# Substitutions in a minibinder against a Bacteroidota protein

The target was a pyridoxamine 5'-phosphate oxidase putative domain-containing protein from Bacteroidota.

Target sequence: MKIEPVNTQIIKYIKENKVFTLATSFQNIPYSAICFYAYHMSENYFVFTSDKRTKHVSDFLIQPFVAGSIYKKQNTIASVKGLQFTGKIILDLSAAEKENIEQLYHCTFPFTKKMKLSLWMLKPLYFKLTDNSLGFGKKIKWKSLNLNQHTH

Starting binder, 94 residues: NEDFIEFLEEMIKALQEVVSEESSPEAVEEAEEIVEEVKNEENPEEIDEDQVIIEILEIFVAAADSQEAMDRAMKAFEELYDEYEELKKAKEAQ

Predicted starting complex, target first:
């Protein structure tokens, strides 16, 4: 009862895509970056890689609340889909958690198995899927039950 | 490192051809800015090559206008990357 399951249409859309735009901020100054992501369906988190020297990493190392979007280009307005999300970067991972996200990311992108990557976990707080193919302006939302505990 | 820079330039050239002409110019510009940062790095040993490769690939995959274009981009990249990694291993074994 603490966590509602993510709607299957949202999960399907996440798994159909490979890239999100991540929005970070620090001192009210926003920034965005494009990242490959892997998604853990049952644990409901994203894994992505970004160099520690990038602006968006420096942002979320100080202020870990982020937003983002997943958008797949469509030919017509009637087929437009897009997912918006908010979340938190989880920085204090155990050794087991670090191993799990490495396995997930390398399984999702096999060419990365020989690479040394900085991997980051993003725990979603909110999803909104807009999917016109399910009905005009159809929106499917999900919210973490713990969202009210993170208002400030 | 001239070999790494040559690889990045070959990667950009191959990827722009398989993605989409409408979105390729912006992707090429973004990727070339990263290559210029690599060229201007005063301490080449601090360059994280794997992260640079991923960043450039992310730019082009995000610019792809279909699943088929994404698949073509990934295949073209993997062939070039395998060749680059074999070159790197051969030089390290010396």
């Amino acid at each position: 009862m603490k966590i509602e399951p993510v709607n299957t249409q949202i999960i399907k859309y996440i798994k159909e895509n490979k890239v999100f735009t991540l929005a970070t901020s620090f001192q009210n100054i926003p920034y965005s970056a494009i990242c490959f992501y892997a998604y853990h369906m049952s644990e409901n988190y994203f894994v992505f890689t970004s160099d520690k020297r990038t602006k968006h990493v420096s942002d979320f190392l100080i202020q870990p609340f982020v937003a983002g979007s997943i958008y797949k280009k469509q030919n017509t307005i009637a087929s437009v889909k897009g997912l918006q999300f908010t979340g938190k970067i989880i920085l204090d991972l155990s050794a087991a958690e670090k191993e799990n996200i490495e396995q997930l990311y390398h399984c999702t992108f096999p060419f990365t198995k020989k690479m040394k990557l900085s991997l980051w976990m993003l725990k979603p707080l909110y999803f909104k899927l807009t999917d016109n193919s399910l009905g005009f302006g159809k929106k499917i939302k999900w919210k973490s039950l713990n969202l009210n505990q993170h208002t400030h | 490192n001239e070999d790494f820079i040559e690889f990045l330039e070959e990667m950009i050239k191959a990827l722009q051809e398989v993605v989409s002409e409408e979105s390729s110019p912006e992707a090429v510009e973004e990727a070339e800015e990263i290559v210029e940062e690599v060229k201007n790095e005063e301490n080449p040993e601090e360059i994280d090559e794997d992260q640079v490769i991923i960043e450039i690939l992310e730019i082009f995959v995000a610019a792809a206008d279909s699943q088929e274009a994404m698949d073509r981009a990934m295949k073209a990249f993997e062939e070039l990357y395998d060749e680059y990694e074999e070159l790197k291993k051969a030089k390290e074994a010396q």

All structures and effects on binding were computed rather than measured, and may be mistaken.

## Glu22 to Leu, Glu41 to Leu and Leu57 to Val

These substitutions seemed to leave predicted affinity lower than in the starting design, which remained the reference, the best design so far. Leu57, in the binder's third helix, had rested against the target's Phe36 and Phe111, whereas the shorter valine reached only Phe36. The two loop glutamates had merely grazed the target's Lys73 and Arg53, and their replacements made no lasting contact. The lost aromatic packing was a plausible cause.

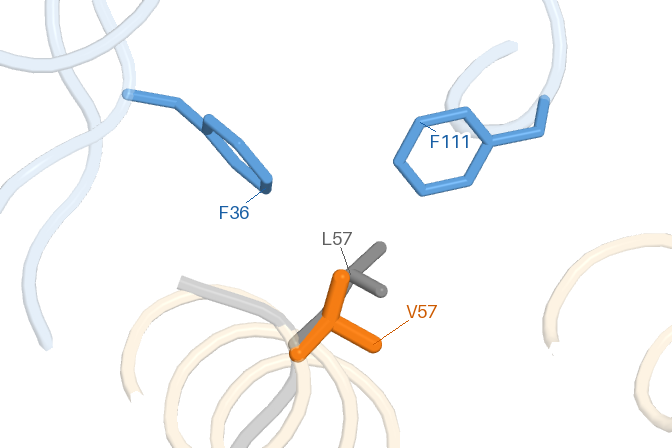
Leu57 to Val beside Phe36 and Phe111, with the old side chain gray, the new one orange and target residues blue. The close-ups each come from a single predicted structure, whose polar contacts are dashed; only those that persist from model to model count as bonds in the text.

## Glu46 to Ala, Lys88 to Gln and Lys89 to Ala

This combination was predicted to be favorable for binding, and the mutant became the reference. Binder loop residue 46 kept its hydrogen bond to the target's Arg53, a backbone interaction that needed no glutamate side chain. Positions 88 and 89, in the fourth helix, had no persistent target contact before or after. The contacts did not explain the gain.

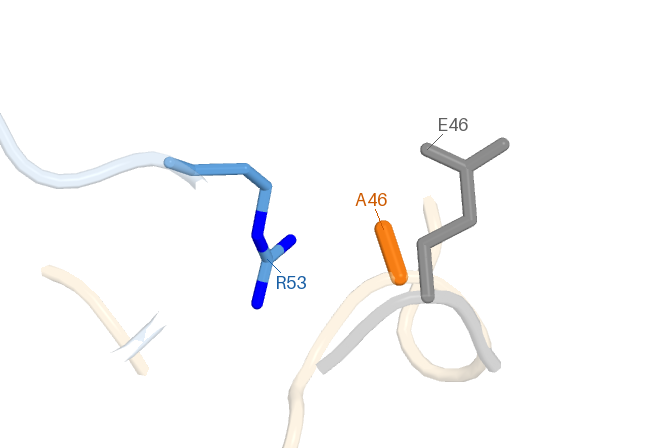
Glu46 to Ala beside the target's Arg53.

## Ile54 to Val and Glu58 to Met

Together, these third-helix substitutions made modelled binding weaker, and neither was kept. Valine retained the target's Met115 but lost Phe111. Methionine lay along the target strand from Ile34 to Phe36, but could not reproduce the hydrogen bond from Glu58 to the Phe36 backbone. Either loss could have been responsible.

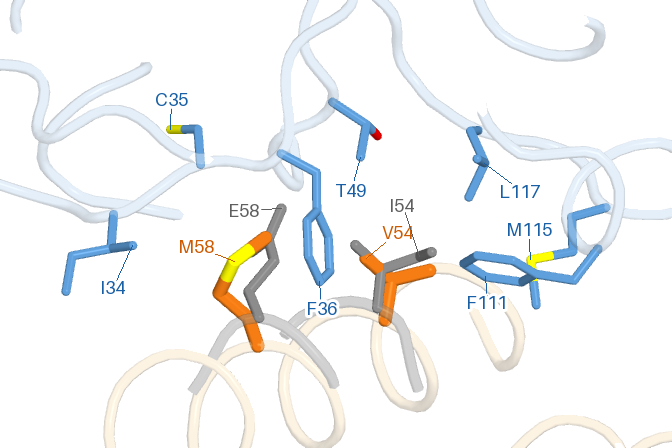
Ile54 to Val and Glu58 to Met near the target's Ile34, Phe36, Phe111 and Met115.

## Ile47 to Val, Leu57 to Lys and Glu85 to Gly

This set was a large predicted loss for binding, yielded no reliable model of the complex, and was discarded. The binder's Ile47 and Glu85 had only brushed the target, but Leu57 had sat against its Phe36 and Phe111. A charged lysine probably suited that nonpolar site poorly, although glycine could also have loosened the fourth helix.

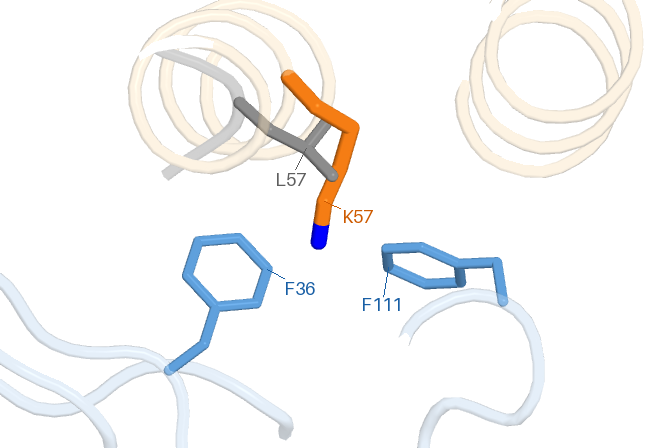
Leu57 to Lys with the target's Phe36 and Phe111.

## Glu10 to Ala, Asp48 to Asn and Gln51 to Ala

These changes appeared to leave computed affinity about where it was, so the reference stood. In the binder's loop, Asn48 removed a negative charge near the target's Asp51 and hydrogen-bonded to its Lys116 backbone. Ala51 still touched that aspartate but gave up glutamine's hydrogen bond to the target's Thr49, and the binder's Ile53 lost contact with Met115. Gains and losses may have cancelled, with position 10 lying outside the interface.

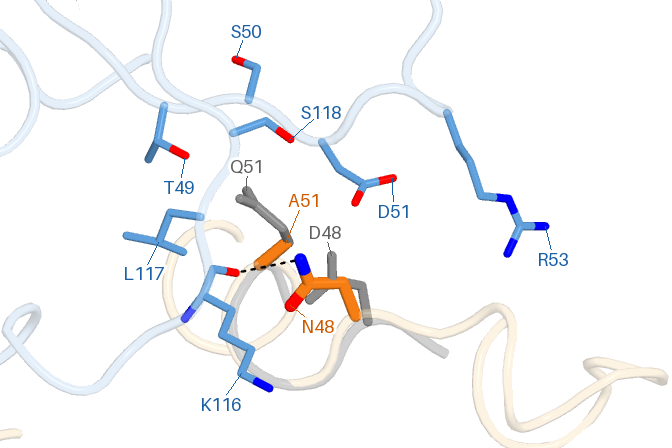
Gln51 to Ala and Asp48 to Asn near the target's Thr49, Asp51 and Lys116.

## Asp50 to Ala, Ile54 to Thr and Glu78 to Lys

The three were strongly unfavorable for predicted binding and were dropped, the mutant having no dependable placement on the target. Alanine removed the carboxylate of a residue that had hydrogen-bonded to the target's Lys116 backbone. Threonine introduced a hydroxyl where Ile54 had met the target's Phe111 and Met115, and lysine reversed a fourth-helix charge beside Phe111. Any of these could have done the damage.

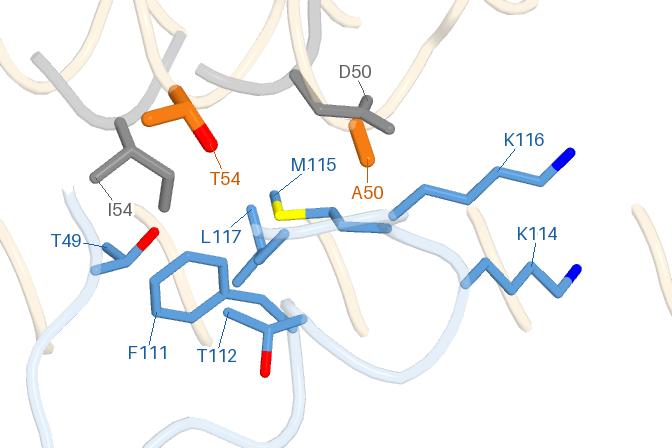
Ile54 to Thr and Asp50 to Ala near the target's Phe111, Met115 and Lys116.

## Ala46 to Glu and Phe77 to Tyr

This pair made predicted binding weaker and was not retained. Glu46 scarcely reached the target's Arg53, losing the backbone hydrogen bond, although the binder's Glu41 gained a salt bridge to that arginine. In the fourth helix, Tyr77 still lay against the target's Phe111, but Tyr81 came away from Met115. The added hydroxyl may have disturbed this hydrophobic cluster.

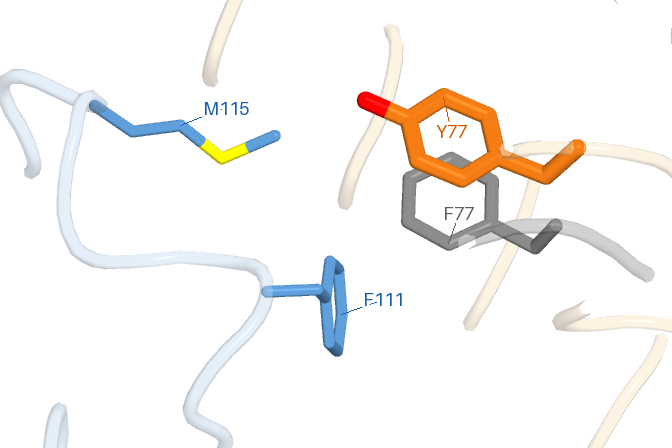
Phe77 to Tyr beside the target's Phe111 and Met115.

## Gln51 to Thr and Ile54 to Leu

These substitutions were a loss for modelled binding, leaving the reference unchanged. Thr51 hydrogen-bonded to the target's Asp51 instead of Thr49, while Leu54 added the target's Leu117 to Phe111 and Met115. The binder's fourth helix picked up the target's Lys18 and Lys72, including a salt bridge from Asp71 to Lys18, but its Ile53 lost Met115. The extra contacts may have reflected a less comfortable fit.

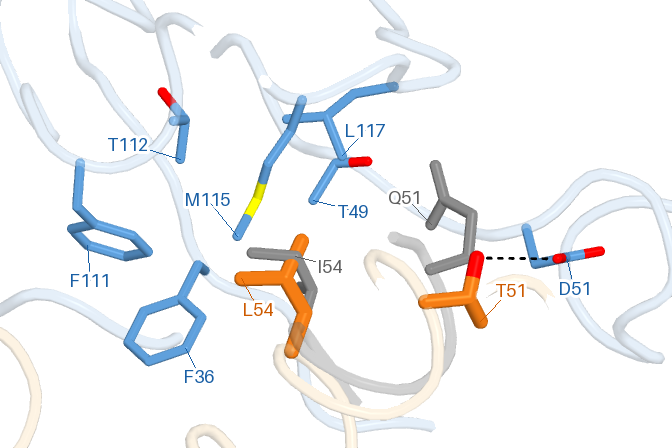
Ile54 to Leu and Gln51 to Thr near the target's Thr49, Asp51, Met115 and Leu117.

## Ile54 to Asn, Val61 to Tyr and Glu78 to Asp

This trio seemed to leave predicted affinity far lower, with no trustworthy binding mode, and was rejected. Asparagine placed a polar amide at a position that had faced the target's Phe111 and Met115, where shedding water would probably be costly. Tyrosine added bulk where Val61 had met the target's Val19 and Phe36, and aspartate shortened another side chain that had touched Phe111.

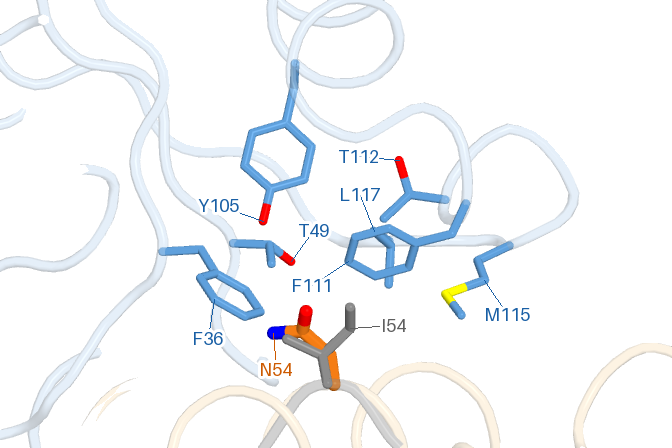
Ile54 to Asn among the target's Phe36, Phe111, Met115 and Leu117.

## Glu58 to Ile and Val61 to Tyr

The pair was computed to be unfavorable for binding and was set aside. Ile58 touched the target's Ile34 and Phe36 but lacked the hydrogen bond to the Phe36 backbone. Tyr61 found only valine's old partners, the target's Val19 and Phe36, while the binder's Ala62 lost Ile34. The larger ring may have held this end of the helix away.

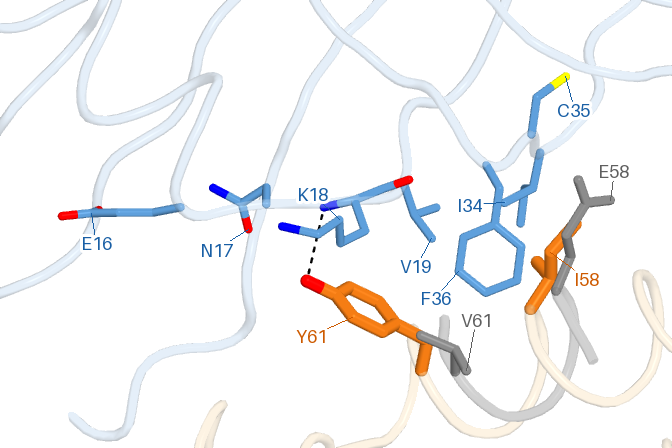
Glu58 to Ile and Val61 to Tyr beside the target's Val19, Ile34 and Phe36.

## Asp50 to Glu, Glu58 to Lys and Gln67 to Glu

These changes made predicted binding weaker and were not adopted. Glu50 preserved aspartate's contacts, and Glu67 settled against the target's Glu16, pairing like charges. Lys58, a hydrogen-bond donor replacing an acceptor, bonded to the backbone of the target's Ile34 instead of Phe36. The binder's Asp48 gained a salt bridge to the target's Arg53, but Ala46 and Gln51 lost their hydrogen bonds, suggesting that new contacts did not repay the old.

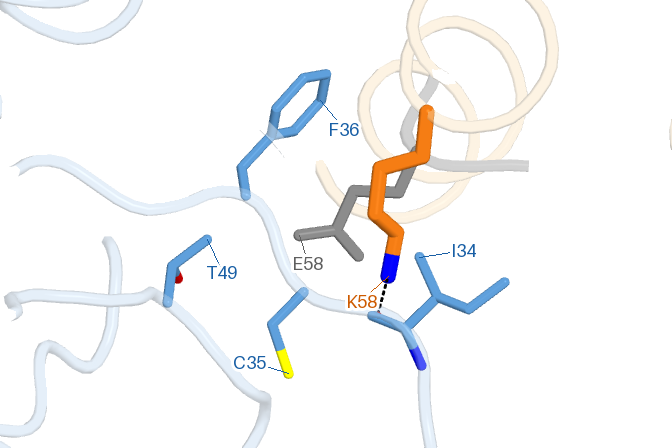
Glu58 to Lys along the target's Ile34, Cys35 and Phe36.

## Ile54 to Asp, Leu57 to Met and Val61 to Leu

This combination was a severe predicted loss for binding, gave no credible complex, and went no further. All three positions had formed the third helix's hydrophobic face, covering the target's Val19, Phe36, Phe111 and Met115. Methionine and leucine preserved that character, so the charged Asp54 was the likeliest culprit, though it was not tested alone.

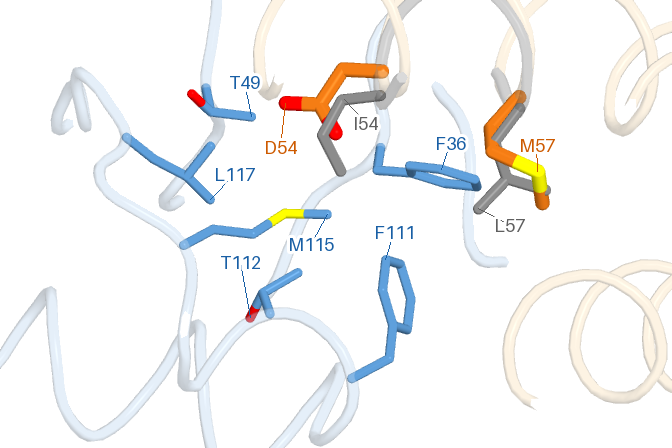
Ile54 to Asp and Leu57 to Met, overlaid on the reference's pose near the target's Phe36, Phe111 and Met115.

## Gln51 to Glu and Val61 to Ile

These two appeared to leave modelled affinity lower, and the reference was retained. Glu51 kept the hydrogen bond to the target's Thr49 and also reached Leu117 and the Ser118 backbone, but it brought a negative charge against the target's Asp51. Ile61 added size without new partners. Repulsion or crowding could have outweighed the added contacts.

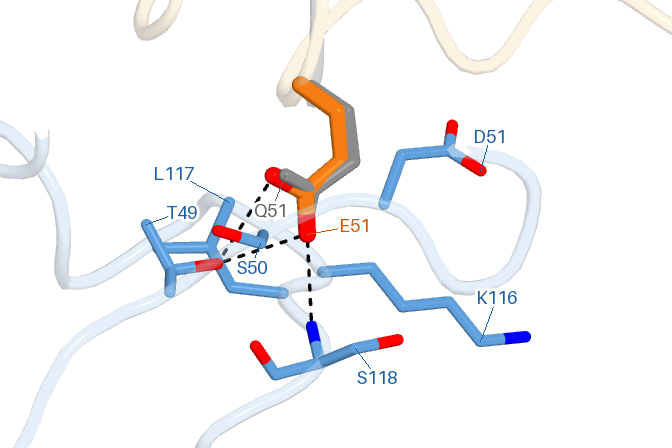
Gln51 to Glu near the target's Thr49, Asp51, Leu117 and Ser118.

## Glu58 to Asp and Gln67 to His

This pair was unfavorable for predicted binding and was not carried forward. Asp58 kept the charge but lost both the target's Cys35 and the hydrogen bond to the Phe36 backbone, presumably for want of length. His67, in the fourth helix, engaged the target more than glutamine had, bonding to its Glu16 backbone and touching Lys72, apparently without compensating.

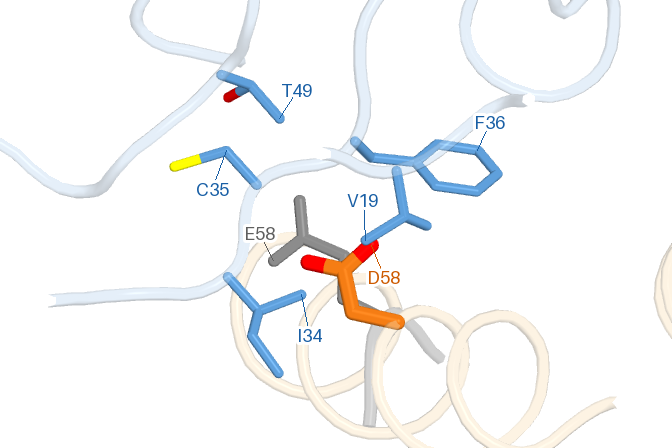
Glu58 to Asp beside the target's Cys35 and Phe36.

## Asp48 to Tyr and Glu78 to Arg

These substitutions made computed binding much weaker and were abandoned. Tyr48 lay against the target's Asp51 and Arg53, while Arg78 lost glutamate's contact with Phe111. The binder shifted on the target, and its Ile53 left Met115. Either the bulky ring or the charge reversal might have displaced it.

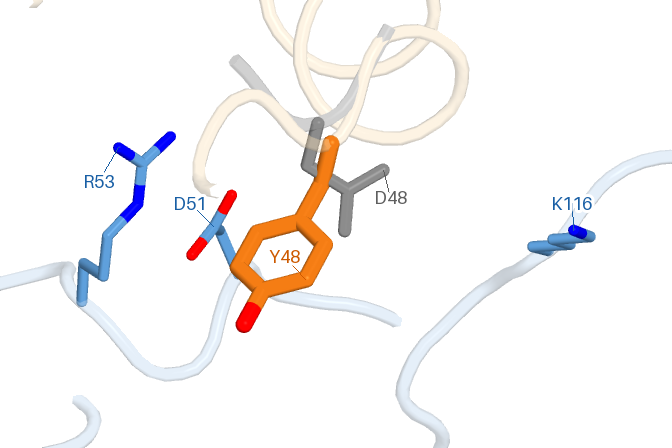
Asp48 to Tyr near the target's Asp51, Arg53 and Lys116.

## Glu6 to Asn and Met70 to Glu

This pair was a predicted gain for binding, and the mutant became the reference. Met70, in the fourth helix, had made no sustained target contact, whereas Glu70 formed a salt bridge with the target's Lys18. The binder's Val61 now touched that lysine too. Position 6 stayed clear of the target, making the new charge pair the more likely explanation.

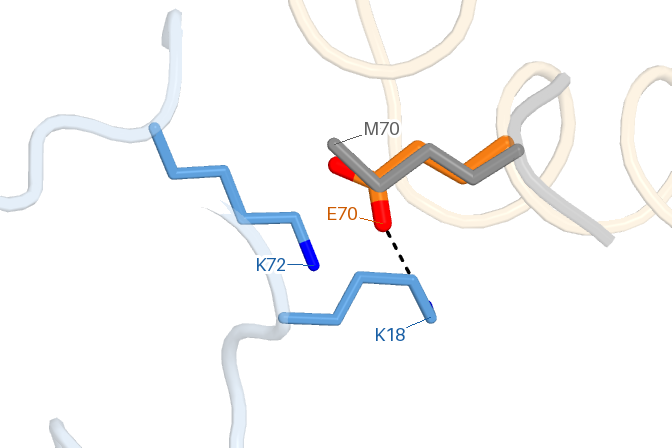
Met70 to Glu near the target's Lys18 and Lys72.

## Ala46 to Lys, Asp48 to Asn and Ile54 to Val

These changes seemed to leave predicted affinity higher, and all three entered the reference. Lys46 kept the backbone hydrogen bond to the target's Arg53. Asn48 again replaced repulsion from the target's Asp51 with a bond to the Lys116 backbone, this time with the binder's Gln51 intact. Val54 exchanged the target's Phe111 for Phe36 and Leu117 while retaining Met115, and Glu58 lost contact with Ile34. Valine had earlier featured in a mutant predicted to bind more weakly, so it was perhaps only tolerated.

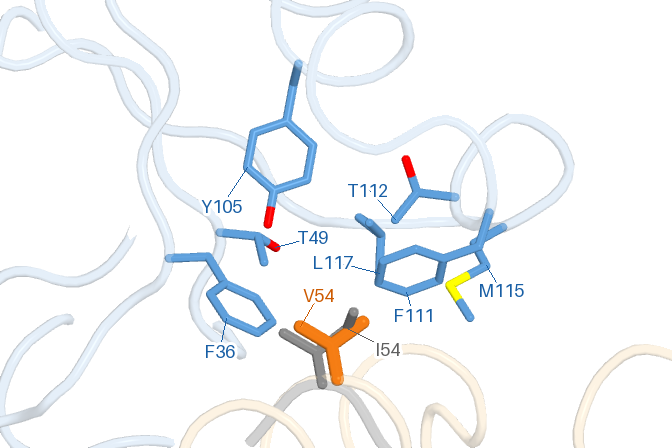
Ile54 to Val among the target's Phe36, Phe111, Met115 and Leu117.

## Glu41 to Lys, Glu70 to Asp and Tyr81 to Val

This set was markedly unfavorable for modelled binding and was not kept. Lys41 turned a salt bridge with the target's Arg53 into a meeting of like charges. Val81 lost tyrosine's contact with the target's Met115, as did the binder's Ile53. Asp70 paired with both Lys18 and Lys72 on the target, so the other two substitutions were the more probable causes.

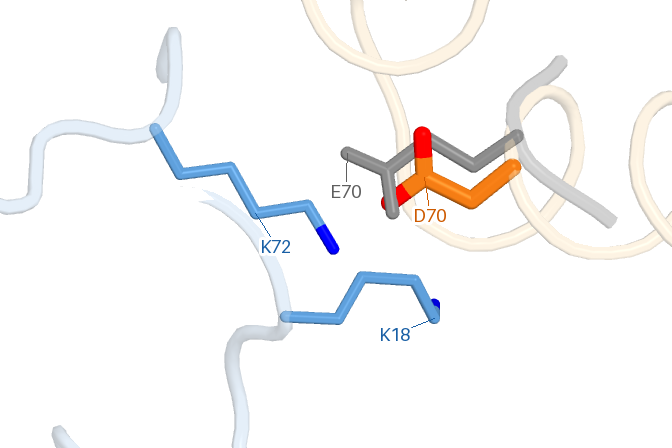
Glu70 to Asp beside the target's Lys18 and Lys72.

## The final design and what the predictions favored

The best design was the mutant that introduced Lys46, Asn48 and Val54, also carrying Asn6, Glu70, Gln88 and Ala89. It was predicted to bind far better than the starting design, with a confidently modelled interface.

Final sequence: NEDFINFLEEMIKALQEVVSEESSPEAVEEAEEIVEEVKNEENPEKINEDQVIVEILEIFVAAADSQEAEDRAMKAFEELYDEYEELQAAKEAQ

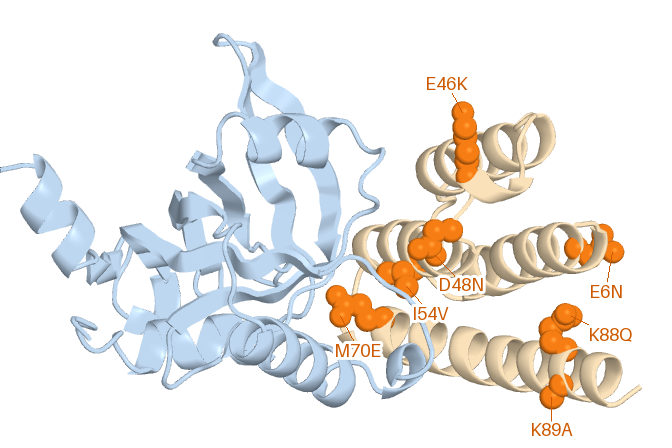
The final complex, with the target pale blue, the binder pale orange and side chains that differ from the start as orange spheres.

The predictions favored a hydrophobic center over the target's Phe36, Phe111, Met115 and Leu117. On the binder, this meant valine or isoleucine at 54, leucine at 57 and a compact valine at 61, supported by Ile53, Ala62, Met74, Phe77 and Tyr81.

Around it, they favored polar groups matched to the target's exposed backbone: Glu58 for Phe36, and Asp50 and Asn48 for Lys116. A neutral Gln51 suited the target's Thr49 and Asp51. At the edges, the binder's Glu41 and Glu70 complemented the target's Arg53 and Lys18, while position 46 bonded through its backbone and accepted alanine or lysine.

The changes to avoid were polar or charged residues at 54 or 57, larger residues at 61, replacement of Glu58 or Glu78, and like charges facing the target's Asp51 or Arg53. Because substitutions always came in groups, these preferences remained inferences, and additional contacts alone did not ensure stronger predicted binding.